# Mutating a minibinder against dihydrofolate reductase

The target is bacterial dihydrofolate reductase: MVQLKISIIAAIGSNKELGKDNKLLWSIPEDMYHFKQITLGHPVVMGRKTYESIGKPLEGRTNIVLTKDRDFRPEGVFVTHSIPEAISLAESRNATEVFFIGGGDVYHQAIRLADKIYLTVVEGKFEADTYFPDYSEFKNVIVEKSGSYKDYKYKFLELSKI

The starting design is a 90-residue minibinder: MKLSELVEFAFEIISIVALSKNEDLKDAVKDFAENVKEDGPSNPEEFLKEVKKLKEKVARIYMSSTKDDDLIIFFYAALDEVIEKLKENQ

Predicted complex (target, then binder):
């Protein structure tokens, strides 16, 4: 029986920096393309603050918002109240892969169940108040590809557990 | 590069974007043009603010939509160039 792959996709700085004041630290064109190409056609799971930052449902993807607020019911998304519920919803829609796309609290919860991490690492130190969880268990590097934009140097990594 | 030349360049690329099938993108450039037309072109700090706001909207539109991806990325990069040129003049 085909099992649902649980994946995380994130962009971080060299010290796992994710964001500051509920904003992303970077908008790199190649990373925006990378995110869309990987997630398109798949369910995506995000926290309420991440959804509100995006402002509307991501087209071509099943949008699942994870929140404790049982009165939160925006149009165009599914609302779930736990990670098992979000995974079950993805399974019920015959998904083969589900992507946890942030924010920080969602990443910290999802990493315990994740099979794979799609990680963009932007070289440098950045001021941040939100950090990506420890991912040291993901030792198998499936893909590594370097890039640059303006003064940013970055790598795309695909990581799994051994 | 003079402020007037940067404003002219920005509106030239906006006119190309106005042909997009992406309605959110067209709405964003229309709002920008309305916000800038009275006093933005002669005030580089206010023009920079408006270009930064447009760039943030364009990034969000790219992430959430599926139409005209190549045009949106081109427009984003062009706005980034305008921002860099404005900062060099300060």
């Amino acid at each position: 029986m085909v099992q649902l792959k649980i994946s995380i996709i994130a962009a971080i700085g060299s010290n796992k920096e994710l964001g500051k004041d509920n904003k992303l630290l970077w908008s790199i064109p190649e990373d925006m393309y990378h995110f869309k190409q990987i997630t398109l056609g798949h369910p995506v799971v995000m926290g309420r603050k991440t959804y509100e930052s995006i402002g509307k449902p991501l087209e071509g993807r099943t949008n699942i918002v994870l929140t404790k607020d049982r009165d939160f019911r925006p149009e165009g998304v599914f609302v779930t109240h736990s990670i098992p519920e979000a995974i079950s919803l993805a399974e019920s829609r015959n998904a083969t892969e589900v992507f946890f796309i942030g924010g920080g609290d969602v990443y910290h919860q999802a990493i315990r169940l994740a099979d794979k991490i799609y990680l963009t690492v932007v070289e440098g130190k950045f001021e941040a108040d939100t950090y990506f969880p420890d991912y040291s268990e993901f030792k198998n590097v499936i893909v590594e590809k370097s890039g640059s934009y303006k003064d940013y140097k970055y790598k795309f990594l695909e990581l799994s557990k051994i | 590069m003079k402020l007037s030349e940067l404003v002219e360049f920005a509106f030239e690329i906006i006119s190309i974007v106005a042909l997009s099938k992406n309605e959110d993108l067209k709405d964003a450039v229309k709002d920008f043009a309305e916000n800038v037309k009275e006093d933005g072109p002669s005030n580089p700090e206010e023009f920079l603010k408006e270009v930064k706001k447009l760039k943030e909207k364009v990034a969000r539109i790219y992430m959430s939509s599926t139409k005209d991806d190549d045009l949106i990325i081109f427009f984003y990069a062009a706005l980034d160039e305008v921002i860099e040129k404005l900062k060099e003049n300060q």

All structures and binding effects described here are predicted by computer, and none has been measured in the lab.

1. I73->T, in the binder's fourth helix, is predicted to be harmful relative to the parent, our best design so far. Isoleucine rests against target P29, whereas the smaller, more polar threonine meets target Y33 instead. Other contacts shift too, and binder E81 loses its salt bridge to target K150. The proline ring probably prefers a nonpolar partner, and I73 stays.

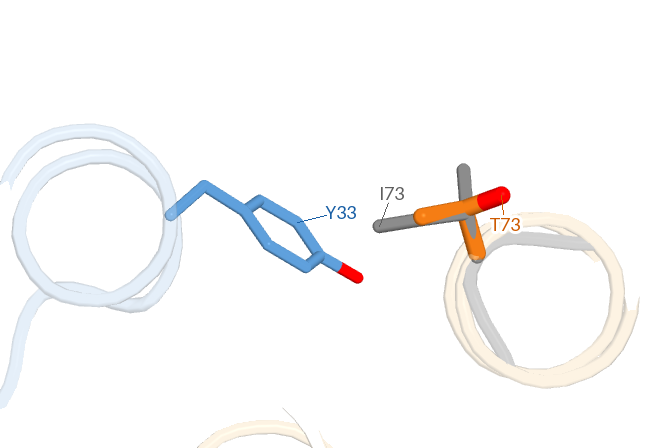
I73->T near target Y33, with the old binder overlaid on the new pose, the old side chain in gray, the new one in orange and target residues in blue. These views use one predicted model apiece and draw its polar contacts as dashes; only those that persist from model to model count as bonds in the text.

2. With S65->I, in the loop after the binder's third helix, the modelled interface deteriorates. Isoleucine keeps the backbone hydrogen bond to target K36 and adds contact with target E59, but binder T66 loses a hydrogen bond to E59 and binder Y62 parts from target Y33. A bulky, branched side chain may unsettle this loop, so serine remains.

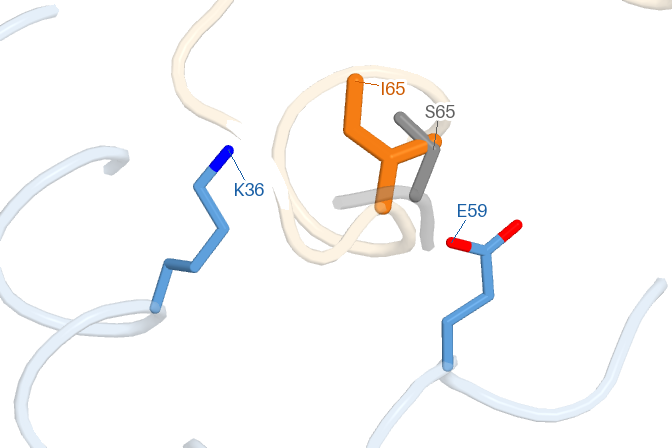
S65->I with target K36 and E59.

3. The pair Y62->W/E84->L is predicted to be very harmful. In the parent, binder Y62 lies against target M32, Y33 and K36 from the third helix, while E84 in the fourth forms a salt bridge with target K150. The new design enlarges the ring and removes the charge. It cannot be placed reliably on the target, and we cannot separate the two effects. Both mutations are dropped.

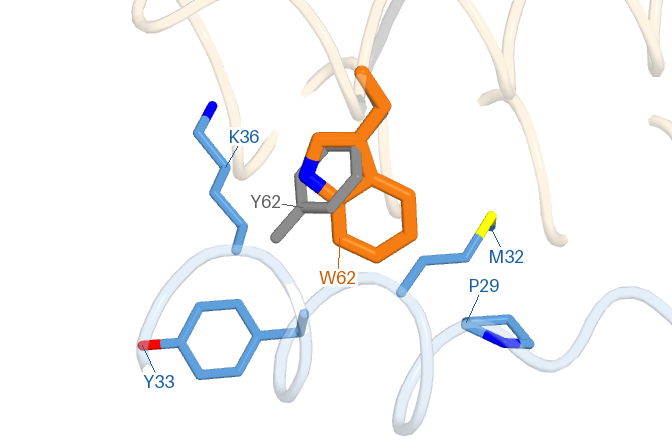
Y62->W with target P29, M32, Y33 and K36.

4. D24->E, in the binder's second helix, comes out harmless in the prediction, ranking about level with the parent. Glutamate is one carbon longer than aspartate and makes the same salt bridge to target K56, which suggests that charge matters more than exact reach. With nothing gained, D24 is kept.

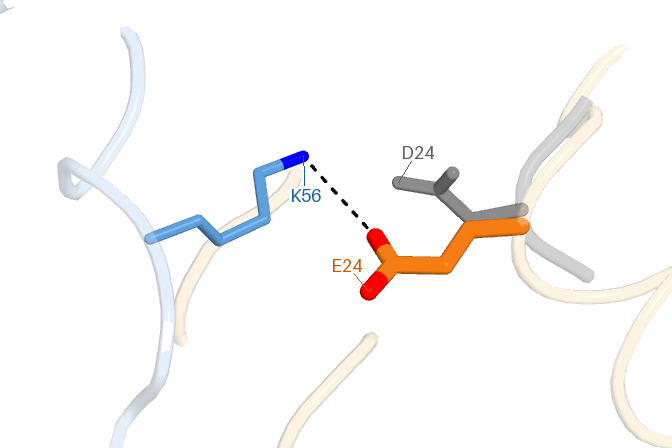
D24->E with target K56.

5. The modelled interface deteriorates under S65->T/D69->Y. Both parent residues engage target K36, S65 through its backbone and D69, in the fourth helix, through a salt bridge. Tyrosine cannot supply that charge, and threonine adds a branch to the loop. Either could be responsible, and the pose is too uncertain to read new contacts from. The parent stands.

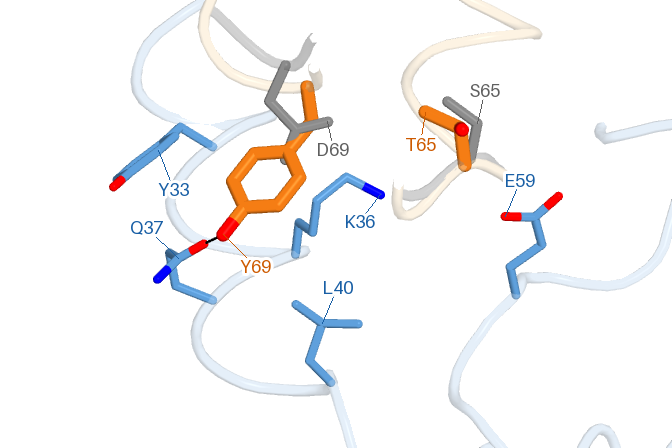
S65->T/D69->Y with target Y33, K36, Q37, L40 and E59.

6. Y62->E/S65->T is predicted to do great harm, and is discarded. Glutamate puts a charge where the binder's aromatic ring covered target M32, Y33 and K36, plausibly a poor match for that partly nonpolar surface. However, the loop mutation comes with it and no dependable pose emerges, so the blame remains unassigned.

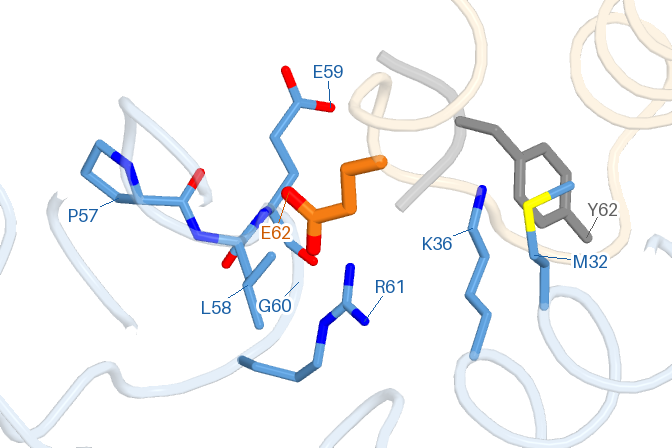
Y62->E, overlaid on the earlier design's pose, with target M32, K36, P57, L58, E59, G60 and R61.

7. For M63->S, in the binder's third helix, the prediction is a harmful change. The backbone hydrogen bond to target R61 survives, but serine no longer reaches target M32 and F35. Losing methionine's long, flexible side chain from between these hydrophobic residues is the likely cost. M63 stays.

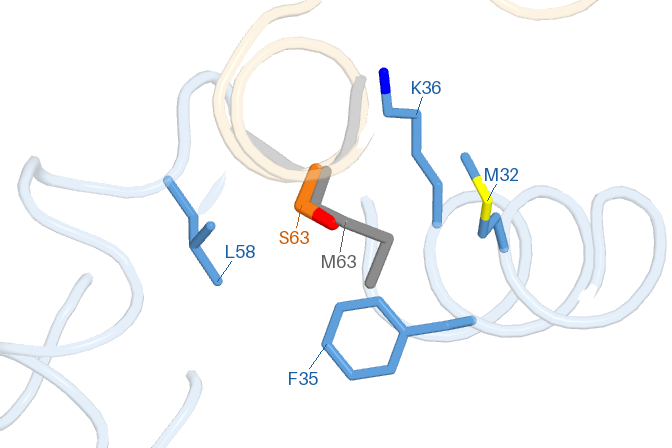
M63->S with target M32, F35, K36 and L58.

8. D69->N makes the modelled interface deteriorate. Asparagine has nearly the shape of aspartate and still hydrogen-bonds to target K36, but being neutral, it cannot form the salt bridge. This close comparison suggests that the negative charge itself is useful, and aspartate is retained.

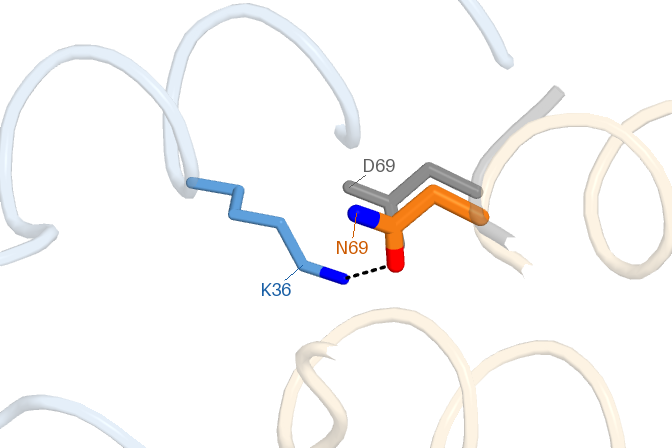
D69->N with target K36.

9. R60->Q, in the binder's third helix, is predicted to be harmless but no improvement. Arginine leans on target I54, while glutamine hydrogen-bonds to the backbone of target S53. One modest contact seems to pay for the other, and the parent keeps R60.

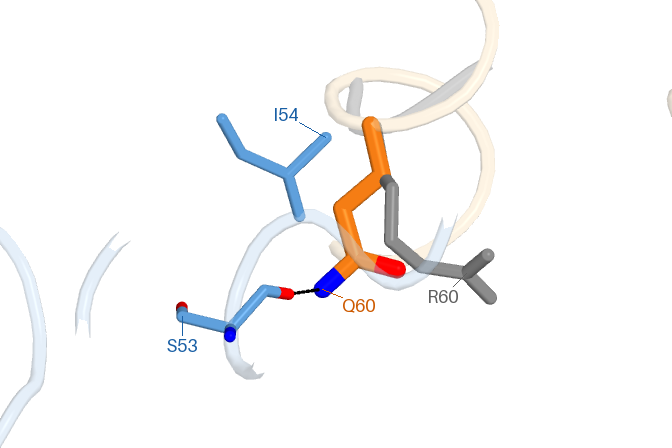
R60->Q with target S53 and I54.

10. With A77->K, in the binder's fourth helix, the modelled interface improves. Alanine only grazes target Y149. Lysine lays its hydrocarbon stem against target P29 and Y149, and its charged tip forms a salt bridge with target E30. The extra reach probably puts an underused position to work. This design becomes the parent.

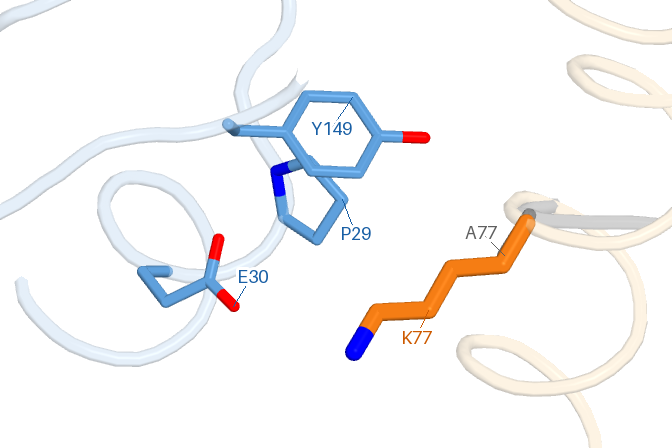
A77->K with target P29, E30 and Y149.

11. D69->R is predicted to be very harmful. The binder's aspartate both touches target K36 and pairs with its charge, whereas arginine brings a positive charge toward that lysine. There is no trustworthy pose to inspect, but repulsion would fit the milder loss seen with neutral asparagine. D69 stays.

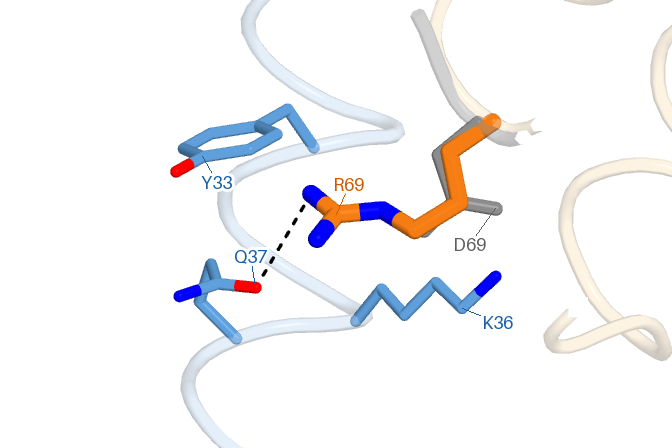
D69->R with target Y33, K36 and Q37.

12. Under D68->P, in the loop just before the binder's fourth helix, the modelled interface deteriorates sharply. D68 has no lasting contact with the target, and proline merely brushes target K36. The larger changes are next door: binder D69 loses its salt bridge to K36, while the backbone of binder K67 gains a hydrogen bond to it. Proline's rigid ring may redirect the loop, and the mutation is rejected.

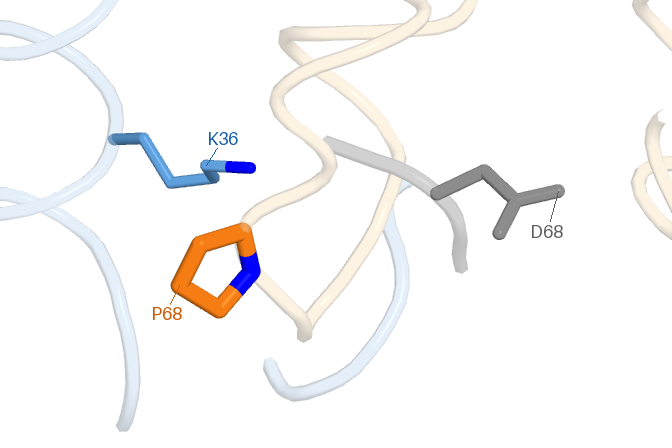
D68->P near target K36, with the old binder overlaid on the new pose.

13. R60->Y/Y76->H is predicted to be helpful. In this parent R60 hardly reaches target S53, but tyrosine spreads across target L24, S53 and I54. On the fourth helix, histidine keeps Y76's contacts with target S27 and P29, including the hydrogen bond to the S27 backbone, and adds further hydrogen bonding to S27 and contact with target M32. Binder E56 also settles against target K23 and L24. Better nonpolar coverage and a better polar fit could both contribute, but neither mutation is tested alone. Both go into the new parent.

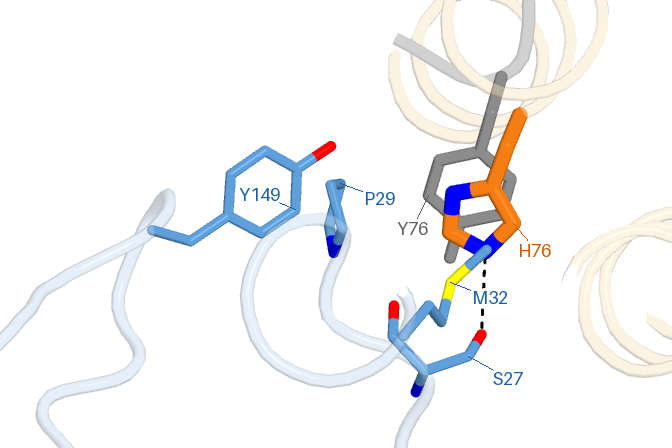
Y76->H with target S27, P29, M32 and Y149.

14. Y62->W, this time alone, is predicted to be very harmful. Tryptophan touches the same target residues, M32, Y33 and K36, and keeps the backbone hydrogen bond to K36. Neighboring binder M63, however, loses contact with target M32. The larger ring may crowd it out, though the contacts hardly explain so large a drop. Tyrosine remains.

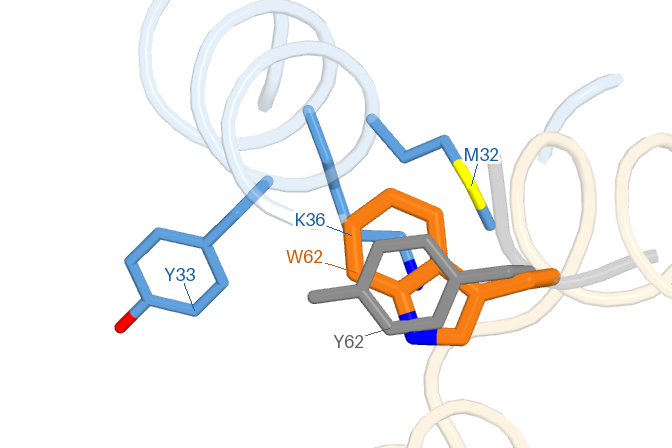
Y62->W with target M32, Y33 and K36.

15. The modelled interface deteriorates greatly with K55->A, in the binder's third helix. Lysine makes only glancing contact with target S27, and alanine makes none that persists. Meanwhile, binder H76 loses both its hydrogen bond to the S27 backbone and its contact with target P29. K55 may therefore help indirectly by keeping this region in position, and it is kept.

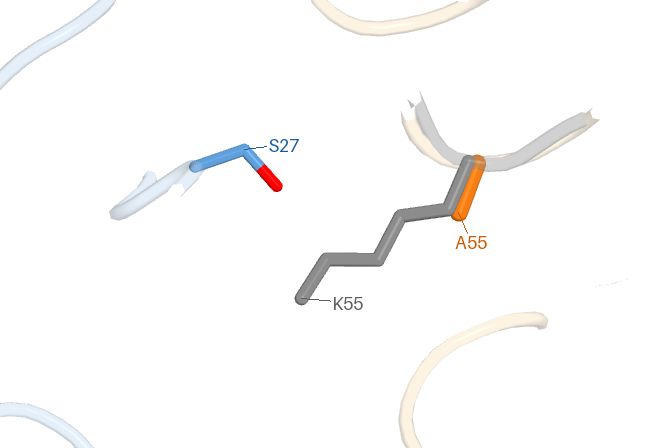
K55->A with target S27.

16. Y62->R/E84->K is predicted to be very harmful. It removes the binder's ring from target M32, Y33 and K36 and reverses the charge that paired with target K150. Each new positive side chain could be repelled by a target lysine, but the pose is unreliable and the effects cannot be separated. The parent is unchanged.

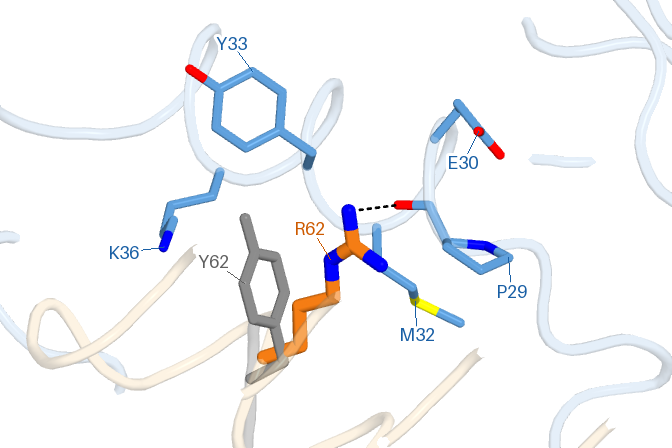
Y62->R with target P29, E30, M32, Y33 and K36.

The best design overall is design 13, carrying R60->Y/Y76->H/A77->K. It is predicted to be far better than the start, and its interface is modelled with confidence.

Its sequence is: MKLSELVEFAFEIISIVALSKNEDLKDAVKDFAENVKEDGPSNPEEFLKEVKKLKEKVAYIYMSSTKDDDLIIFFHKALDEVIEKLKENQ

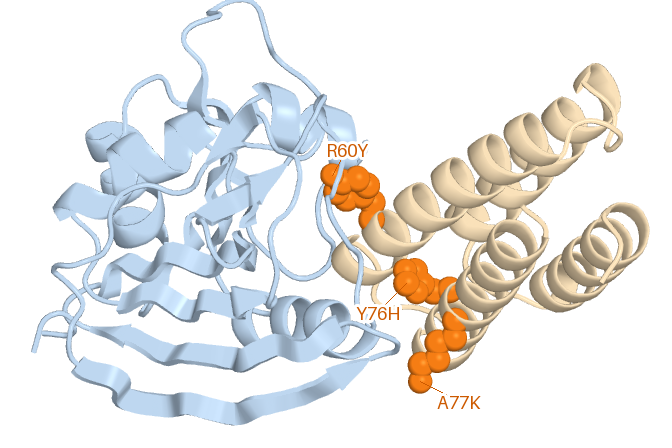
The whole final complex, with the target in pale blue, the binder in pale orange and side chains that differ from the start as orange spheres.

So what does this target want? The predictions favor nonpolar coverage of target P29, M32, Y33 and F35, supplied by binder Y62, M63 and I73. Small polar replacements at 63 and 73 fare worse, and even tryptophan fails to stand in for Y62. They also favor a long side chain at binder 77, with lysine reaching target P29 and Y149, although its salt bridge to E30 does not persist in the final model. Binder Y60 over target L24, S53 and I54 and binder H76 at target S27 are favored as a pair.

Around this core, the models place acidic binder residues opposite target lysines: aspartate or glutamate at 24 for K56, D69 for K36, and E81 and E84 for K150. The evidence for needing the charge is clearest at 69, where both neutralizing and reversing it are predicted to hurt.

Finally, the predictions favor preserving the binder's stretch from S64 to D68, where S64 and T66 hydrogen-bond to target E59 and S65 to target K36. Avoid a bulky branched residue at 65, proline at 68 and trimming K55 to alanine, since even side chains that scarcely meet the target may hold their neighbors in place.